The target, a transketolase C-terminal domain-containing protein from the Terrabacteria group: MAQEGSRGVVVAVGPMLERTLEAVAGLDLTVLYATTVVPFDGETLRTAVANAAPNVVVVEPYYEGALVPEVVHALRDVPTRIEAIGVPRRVLERYGSPAEHDAALGLSVAGIRARVVGFLG

The starting design, an 84-residue minibinder: GPGFKRVFDELADASELGVTEKEKEEIIAVFEKYADSFSRENLEEGREIVELFLKDARNDPNASPDLIELLEYVLKRIEELLSQ

Modelled complex:
């Protein structure tokens, strides 16, 4: 969909597309868009990884890691590094408050970029 | 490498969740543990990211002084390392 690069693949889920594109601007990464409607398109992911590198980041609007099993399944025969960015479960444990709206503390442009850059090294 | 990721995951968590004085000191220790291992590219990318975190924290009336102190410390150290 939105951007092509050679260092890896970012899967932006649902409402996260625009924020993710801002966060990874200037990074050499392919960006794929996944709607909120599943099933997951594993074939598109496999092709994107094959054309780039087996470093995958999933940026999700609510639960960190909810799509990780689908990514693992699609790439089960390819050694792949995977990072998941979403609302940390620790928000509830640390403060005892329910998760907030889509601006939830960990989903800022700066936070997404930090996680992506740190993951790529 | 893994040190750079470890440090910036900690900074992202601190910016998202806030940080106590004790946590600030712990994150600084983690940063200093790995600081000499950062490449110039890591340092340049890290500076940009810390500047973004600082901009957000300074515009947030709820950001704690410990968070701002942490980010200012890390930025200063990155700039010192880049000047070597």
């Amino acid at each position: 969909m939105a951007q092509e690069g050679s260092r890896g693949v970012v899967v932006a889920v649902g409402p996260m597309l625009e924020r993710t594109l801002e966060a990874v601007a200037g990074l050499d990464l392919t960006v794929l868009y996944a709607t909120t409607v599943v099933p997951f398109d594993g074939e598109t992911l496999r092709t994107a990884v094959a054309n780039a590198a087996p470093n995958v980041v999933v940026v999700e609007p609510y639960y960190e890691g909810a799509l990780v099993p689908e990514v693992v399944h699609a790439l089960r025969d390819v050694p792949t590094r995977i990072e998941a960015i979403g609302v940390p479960r620790r928000v509830l444990e640390r403060y005892g408050s329910p998760a907030e709206h889509d601006a939830a503390l960990g989903l800022s442009v700066a936070g997404i970029r930090a996680r992506v850059v740190g993951f790529l090294g | 490498g893994p040190g750079f990721k470890r440090v910036f995951d900690e900074l992202a968590d601190a910016s998202e969740l806030g940080v106590t004085e004790k946590e600030k000191e712990e994150i600084i220790a983690v940063f200093e543990k790995y600081a000499d291992s950062f490449s110039r590219e890591n340092l340049e990318e890290g500076r940009e990211i810390v500047e973004l975190f600082l901009k957000d924290a300074r515009n947030d009336p709820n950001a704690s002084p410990d968070l701002i102190e942490l980010l200012e410390y890390v930025l200063k150290r990155i700039e010192e390392l880049l000047s070597q």

The site centers on a target helix whose A110, G111, A114, V117 and G118 form a low, nonpolar surface flanked by R113 and R115. Binder F4, on helix 1, and I49 and F53, on helix 3, cover this surface. Around it, binder K5 pairs with target E83, binder D13 and E16 with target R115, and binder E48 with target R113.

All structures and binding effects here are a model's presumably sensible guesses, not measurements. Each design makes substitutions in the best binder so far, the incumbent. Residues are the binder's unless marked as the target's.

## Design 1

What happens with K5F, E23W and I49W?

Prediction: The trio is predicted to weaken binding greatly. K5 and E23 form salt bridges with target E83 and R94, respectively, which aromatic rings cannot replace, and tryptophan may crowd the spot where I49 meets target A114 and V117. The variant cannot be placed reliably, so the cause is uncertain.

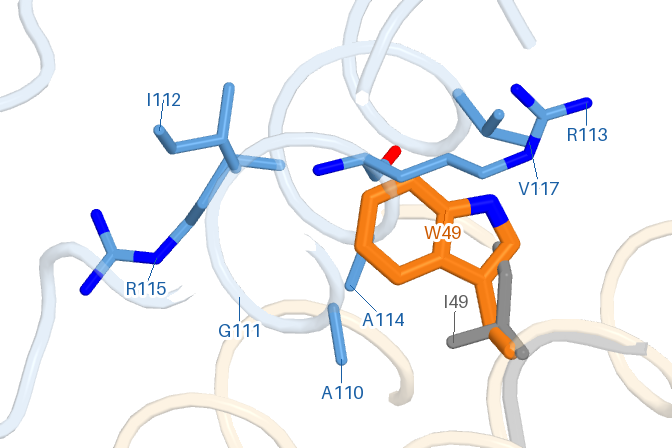
I49W overlaid on the earlier pose, with the old side chain gray, the new one orange, and target residues, including A114 and V117, blue. These views use one predicted model apiece and draw its polar contacts as dashes; the text follows the consensus of the predictions, so the two can differ.

## Design 2

How do L17V and I49Y fare?

Prediction: They are predicted to be severely damaging, leaving no dependable binding position. Valine shortens a side chain that touches target V91, while tyrosine may be too bulky against target A114 and V117. Their effects cannot be separated.

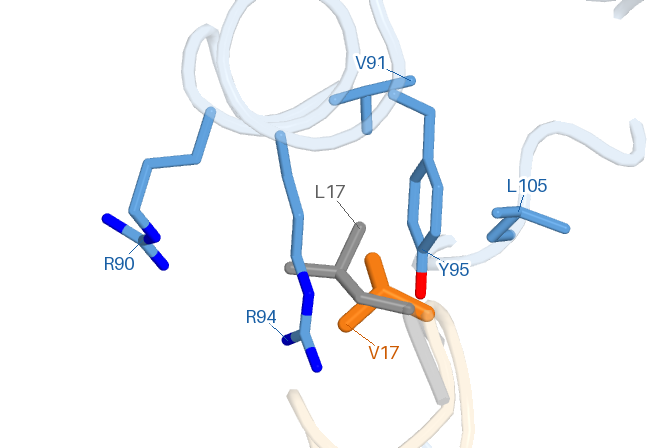
L17V overlaid on the earlier pose, near target V91 and L105.

## Design 3

What about F4Y, K5Y and G18Q?

Prediction: The complex is predicted to be strongly destabilized, and its arrangement is unclear. F4 lies against target V117 and G118, where a hydroxyl might lack a partner, and Y5 cannot keep the salt bridge to target E83. G18, in a loop, has no lasting contact to lose.

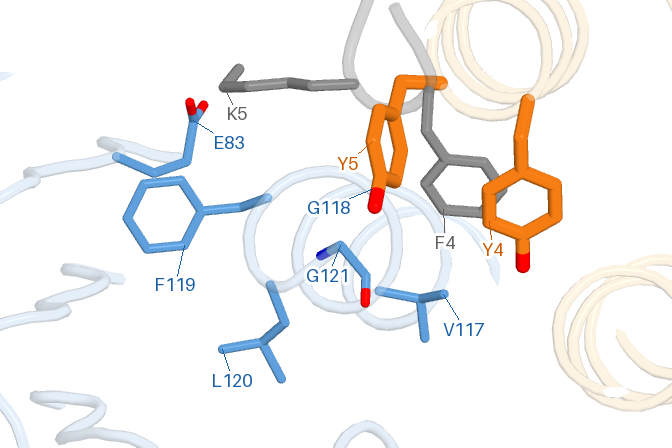
K5Y and F4Y with target E83, V117 and G118.

## Design 4

What does A12N do on helix 1?

Prediction: It is predicted to weaken binding. A12 only grazes target G111, A114 and R115. The variant's contacts are uncertain, but a larger, polar amide may fit poorly so close to the target helix.

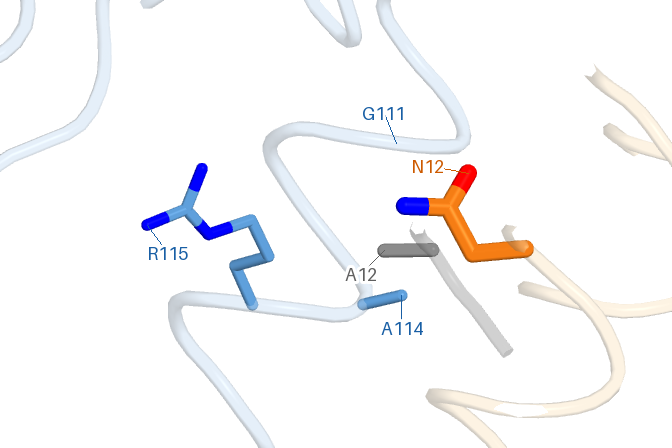
A12N with target G111, A114 and R115.

## Design 5

How does A12R combine with E16D?

Prediction: Much weaker binding is expected, with no reliable docking geometry. R12 would bring bulk and positive charge near target R115. Aspartate keeps the charge but shortens the reach of E16, which touches target L105 and G106 and pairs with target R115. Either substitution could be responsible.

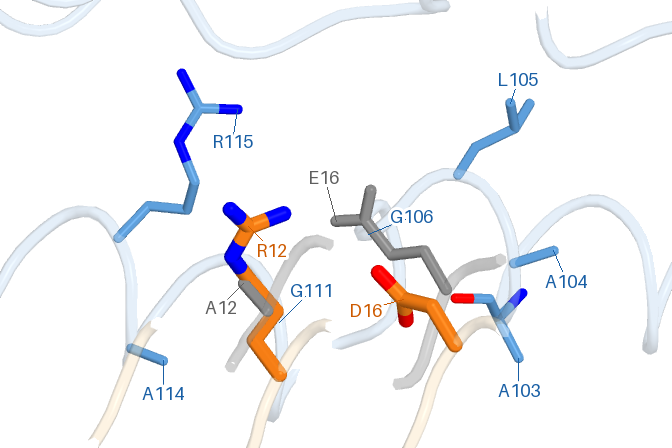
E16D and A12R with target L105, G106, G111 and R115.

## Design 6

And if A12R comes with L17F?

Prediction: This pair is also predicted to be very damaging, and the binder finds no clear position. Phenylalanine enlarges the side chain facing target V91, but the recurrence of A12R suggests that arginine suits the space beside target G111 and R115 poorly.

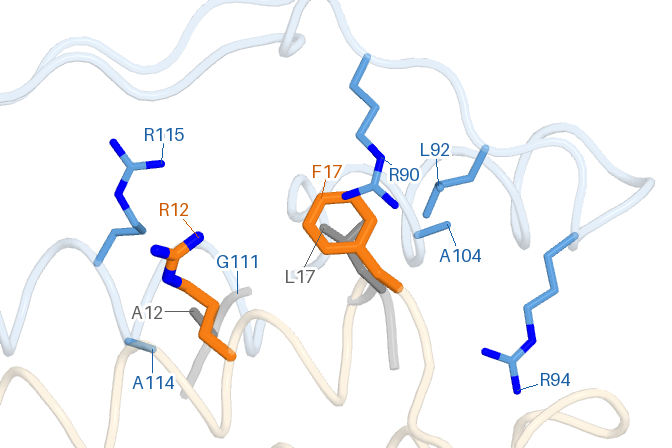
L17F and A12R with target R90, A104, G111 and R115.

## Design 7

What follows from D56E on helix 3?

Prediction: It is predicted to be tolerated, with little change, and is not kept. D56 merely brushes target S108 and A110. The longer E56 hydrogen-bonds to target S108 and the backbone of target A110, and rests against that alanine. The contacts do not explain why no gain follows.

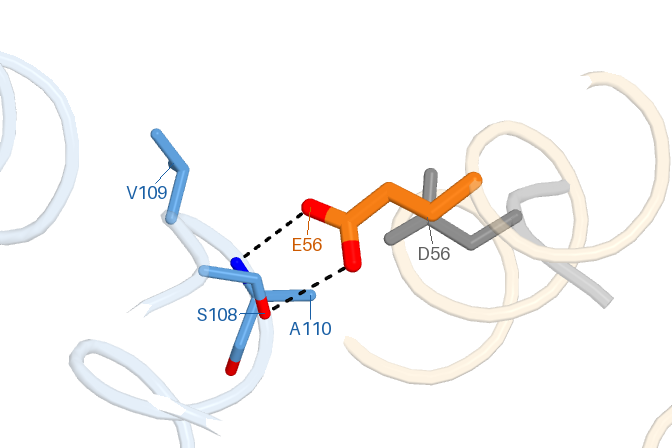
D56E with target S108, V109 and A110.

## Design 8

How does the interface respond to F53M?

Prediction: This substitution is predicted to strengthen binding, and the design becomes the incumbent. F53 covers target A110, G111 and A114, whereas M53 keeps only the A110 contact. Elsewhere, G1 gains a backbone-to-backbone hydrogen bond with target G121. Flexible methionine may let the binder settle more comfortably than a rigid ring allows.

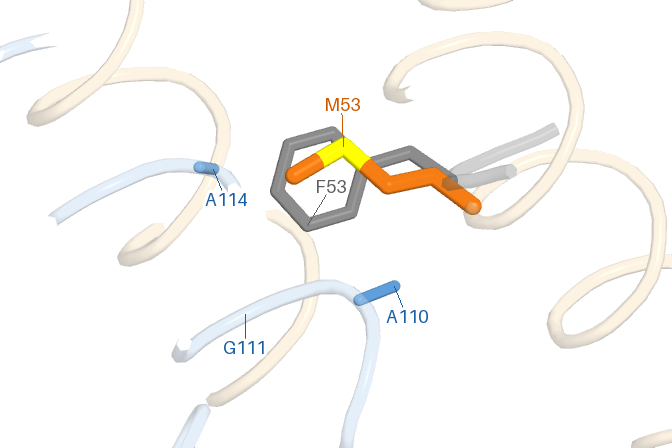
F53M with target A110, G111 and A114.

## Design 9

What if helix 3 takes E45V and E48K?

Prediction: The pair is predicted to destabilize the complex severely, leaving its geometry unresolved. E45 leans on target V117, and E48 forms a salt bridge with target R113. Lysine would turn that attraction into repulsion, a plausible cause, although valine may contribute.

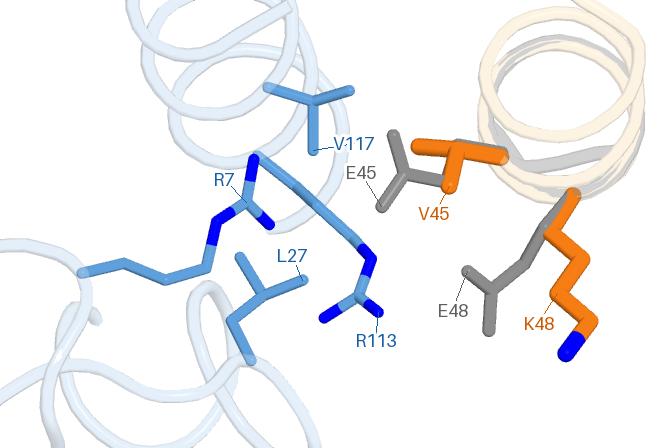
E45V and E48K overlaid on the earlier pose, near target R113 and V117.

## Design 10

What comes of K5V, E16L and L52F?

Prediction: Binding is predicted to weaken sharply. K5 pairs with target E83 and lies along target G118 and F119, E16 touches target G106, and L52 skims target A110. Losing charges at the interface's edge may matter, but without a trustworthy placement this remains conjecture.

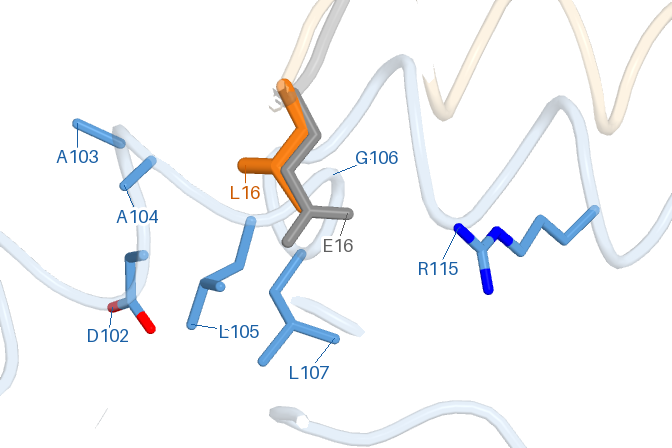
E16L overlaid on the earlier pose, near target G106 and R115.

## Design 11

Where do G1N and E45F lead?

Prediction: They are predicted to be damaging. F45 keeps the contact with target V117 and adds target L27, but N1 only grazes target G121, losing glycine's backbone hydrogen bond. That loss may outweigh the added packing, though neither substitution is tested alone.

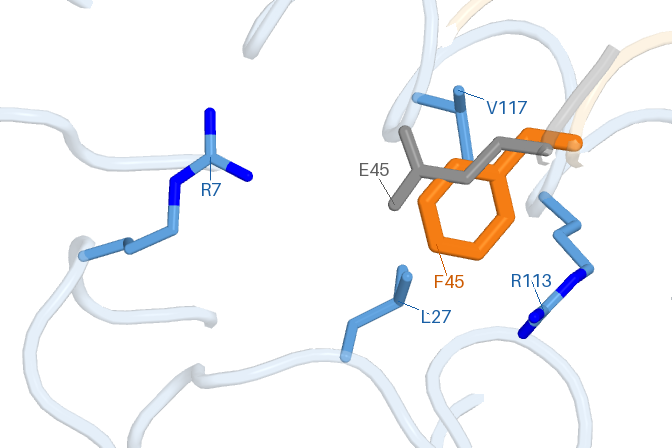
E45F with target L27, R113 and V117.

## Design 12

What is the effect of E16D with E45K?

Prediction: The pair is predicted to stabilize the complex and is carried forward. Where E16 touches target G106, D16 also meets target L107 and hydrogen-bonds to the side chain and backbone of target S108. The shorter acid seems to fit this loop, which points to A12R as the problem in design 5.

K45 still touches target V117, despite approaching the like charge of target R7, and N42 gains contact with target G121. The credit cannot be divided between the substitutions.

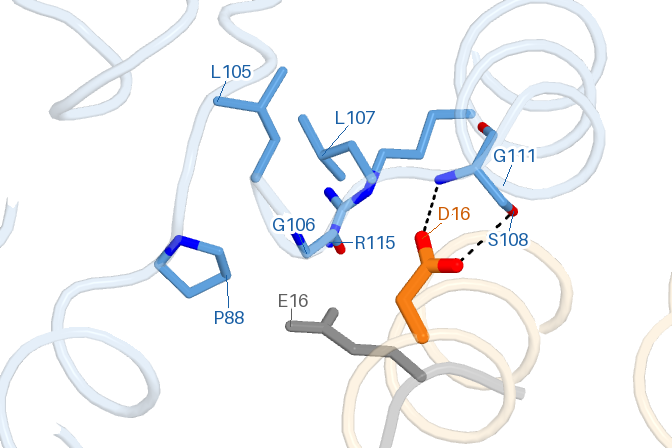
E16D with target G106, L107, S108 and R115.

## Design 13

How does A12V compare with the incumbent?

Prediction: It is predicted to weaken binding. Valine touches target G111 and R115, as alanine now does, but its neighbors rearrange. Target R115 trades its salt bridge with binder D13 for one with binder D9 and sits near the positive binder K5. F4 loses target G121, and K5 loses target F119. Even a small branch seems to disturb this close fit.

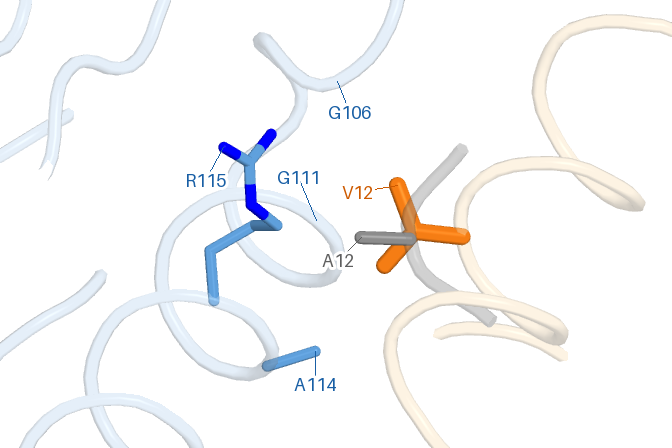
A12V with target G111, A114 and R115.

## Design 14

What does D9V do?

Prediction: It is predicted to be highly damaging. D9 sits near the like charge of target E83, while V9 makes no consistent contact. F4 loses target G121, and E23 gains a salt bridge with target R94. These changes hardly explain so large a drop, though valine's low helix propensity might contribute.

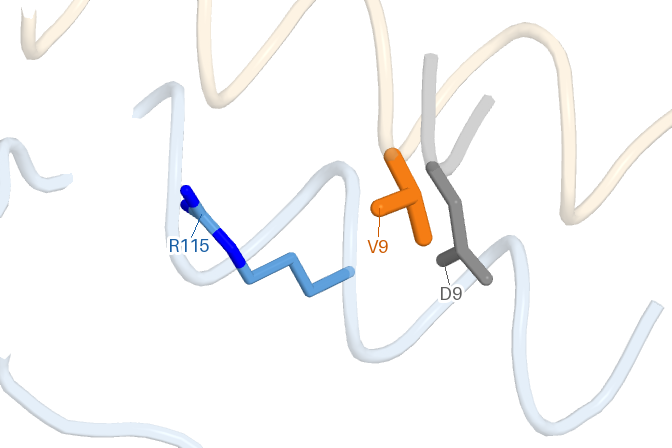
D9V with target R115.

## Design 15

How do D16L, L17W and E48W fare together?

Prediction: They are predicted to destabilize the complex greatly, and no credible arrangement emerges. Leucine cannot reproduce the hydrogen bonds from D16 to target S108, W48 cannot form the salt bridge to target R113, and W17 adds bulk near target V91. Any of these could hurt.

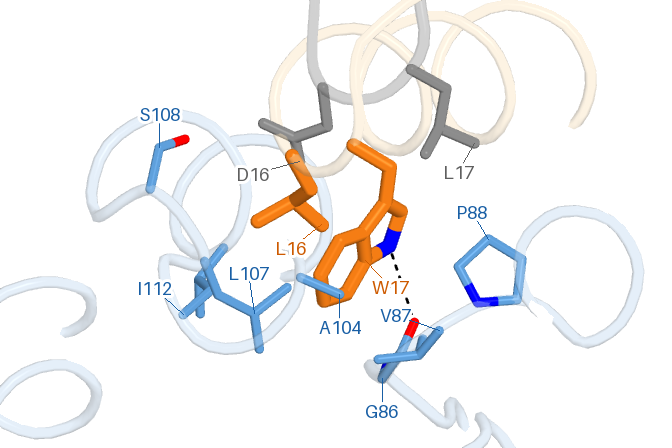
L17W and D16L with target P88, A104, L107 and S108.

## Design 16

What results from F8M, D9N and N42Q?

Prediction: The set is predicted to be advantageous and gives the new incumbent. M8 retains the contact F8 makes with target A114 and also reaches target G118. N9 lightly touches target E83 and R115, presumably easing repulsion from E83 while staying polar. Q42 loosens the contact with target G121, G1 loses its hydrogen bond there, and K45 is no longer near target R7. No single substitution can claim the gain.

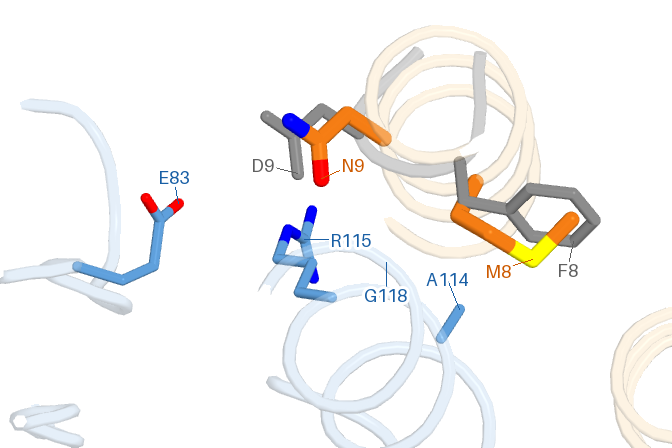
F8M and D9N with target E83, A114, R115 and G118.

## Design 17

What happens with L17Q?

Prediction: Predicted binding is essentially unchanged, so leucine stays. By now L17 only skims target P88, V91 and A104, and Q17 makes no persistent contact. There is apparently little hydrophobic packing to lose.

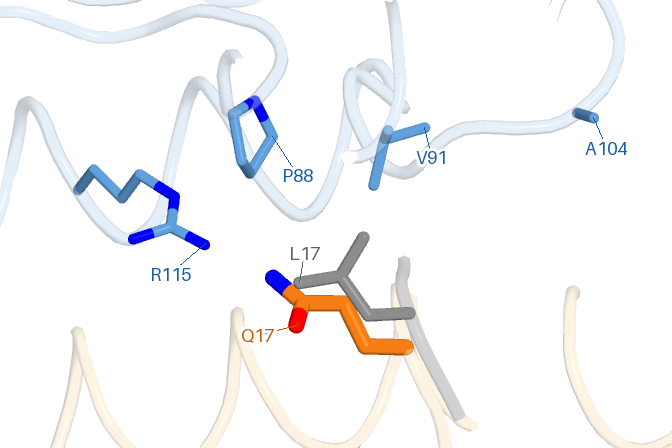
L17Q with target P88, V91 and A104.

## Design 18

What about A12L with I49S?

Prediction: The pair is predicted to weaken binding drastically. L12 meets target A114 and R115 instead of target G111 and R115, while S49 gives up isoleucine's hold on target R113, A114 and V117. The binder shifts, pulling F4 off target G118 and M8 off target A114 and G118. Added bulk at one position and lost packing at the other may both unseat it.

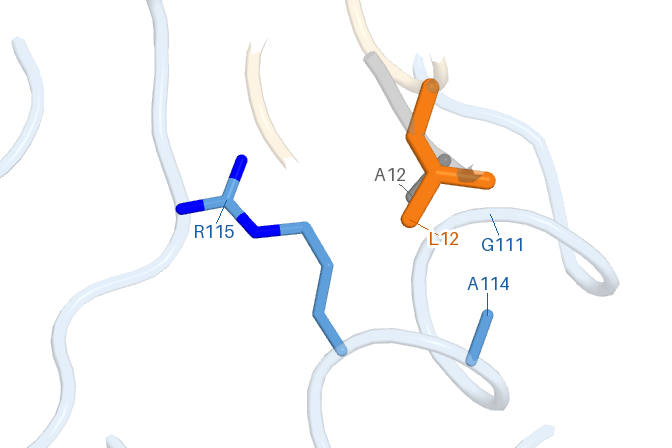
A12L with target G111, A114 and R115.

## Design 19

How do E41R and S64T affect the complex?

Prediction: They are predicted to be neutral and are not adopted. Neither position 41 on helix 3 nor position 64 in a loop engages the target steadily, before or after, which probably explains the lack of change.

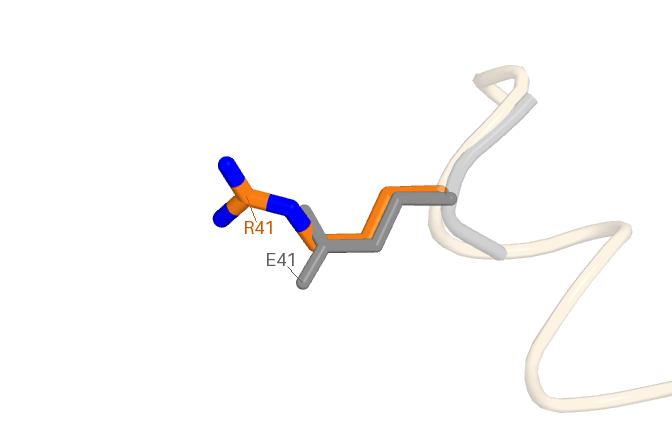
E41R, with no target residue near enough to draw.

## What this target wants

The overall best is design 16: GPGFKRVMNELADASDLGVTEKEKEEIIAVFEKYADSFSREQLEKGREIVELMLKDARNDPNASPDLIELLEYVLKRIEELLSQ

It carries F8M, D9N, E16D, N42Q, E45K and F53M. Its interface is modelled with confidence, and it is predicted to bind far better than the starting design.

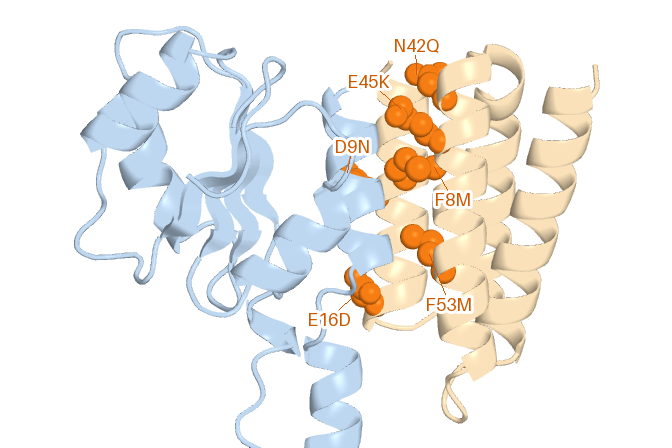
The final complex, with the target pale blue, the binder pale orange and the side chains that differ from the start as orange spheres.

The predictions favor a close nonpolar cover over the target helix: F4 on target V117 and G118, M8 on target A114 and G118, I49 on target R113, A114 and V117, and M53 on target A110. Methionine is preferred to phenylalanine at position 53, and possibly at 8. Position 12 does best as alanine, since every design with a larger residue there fares worse.

Around that core, they favor matched polar partners: K5 with target E83, D13 with target R115, E48 with target R113, and a short acid, D16, that hydrogen-bonds to target S108 and pairs with target R115. Position 9 accepts asparagine, while valine is disfavored. The predictions argue against crowding position 12 and, less certainly because those substitutions come in groups, against replacing these paired charges or exchanging I49 for an aromatic or small polar residue.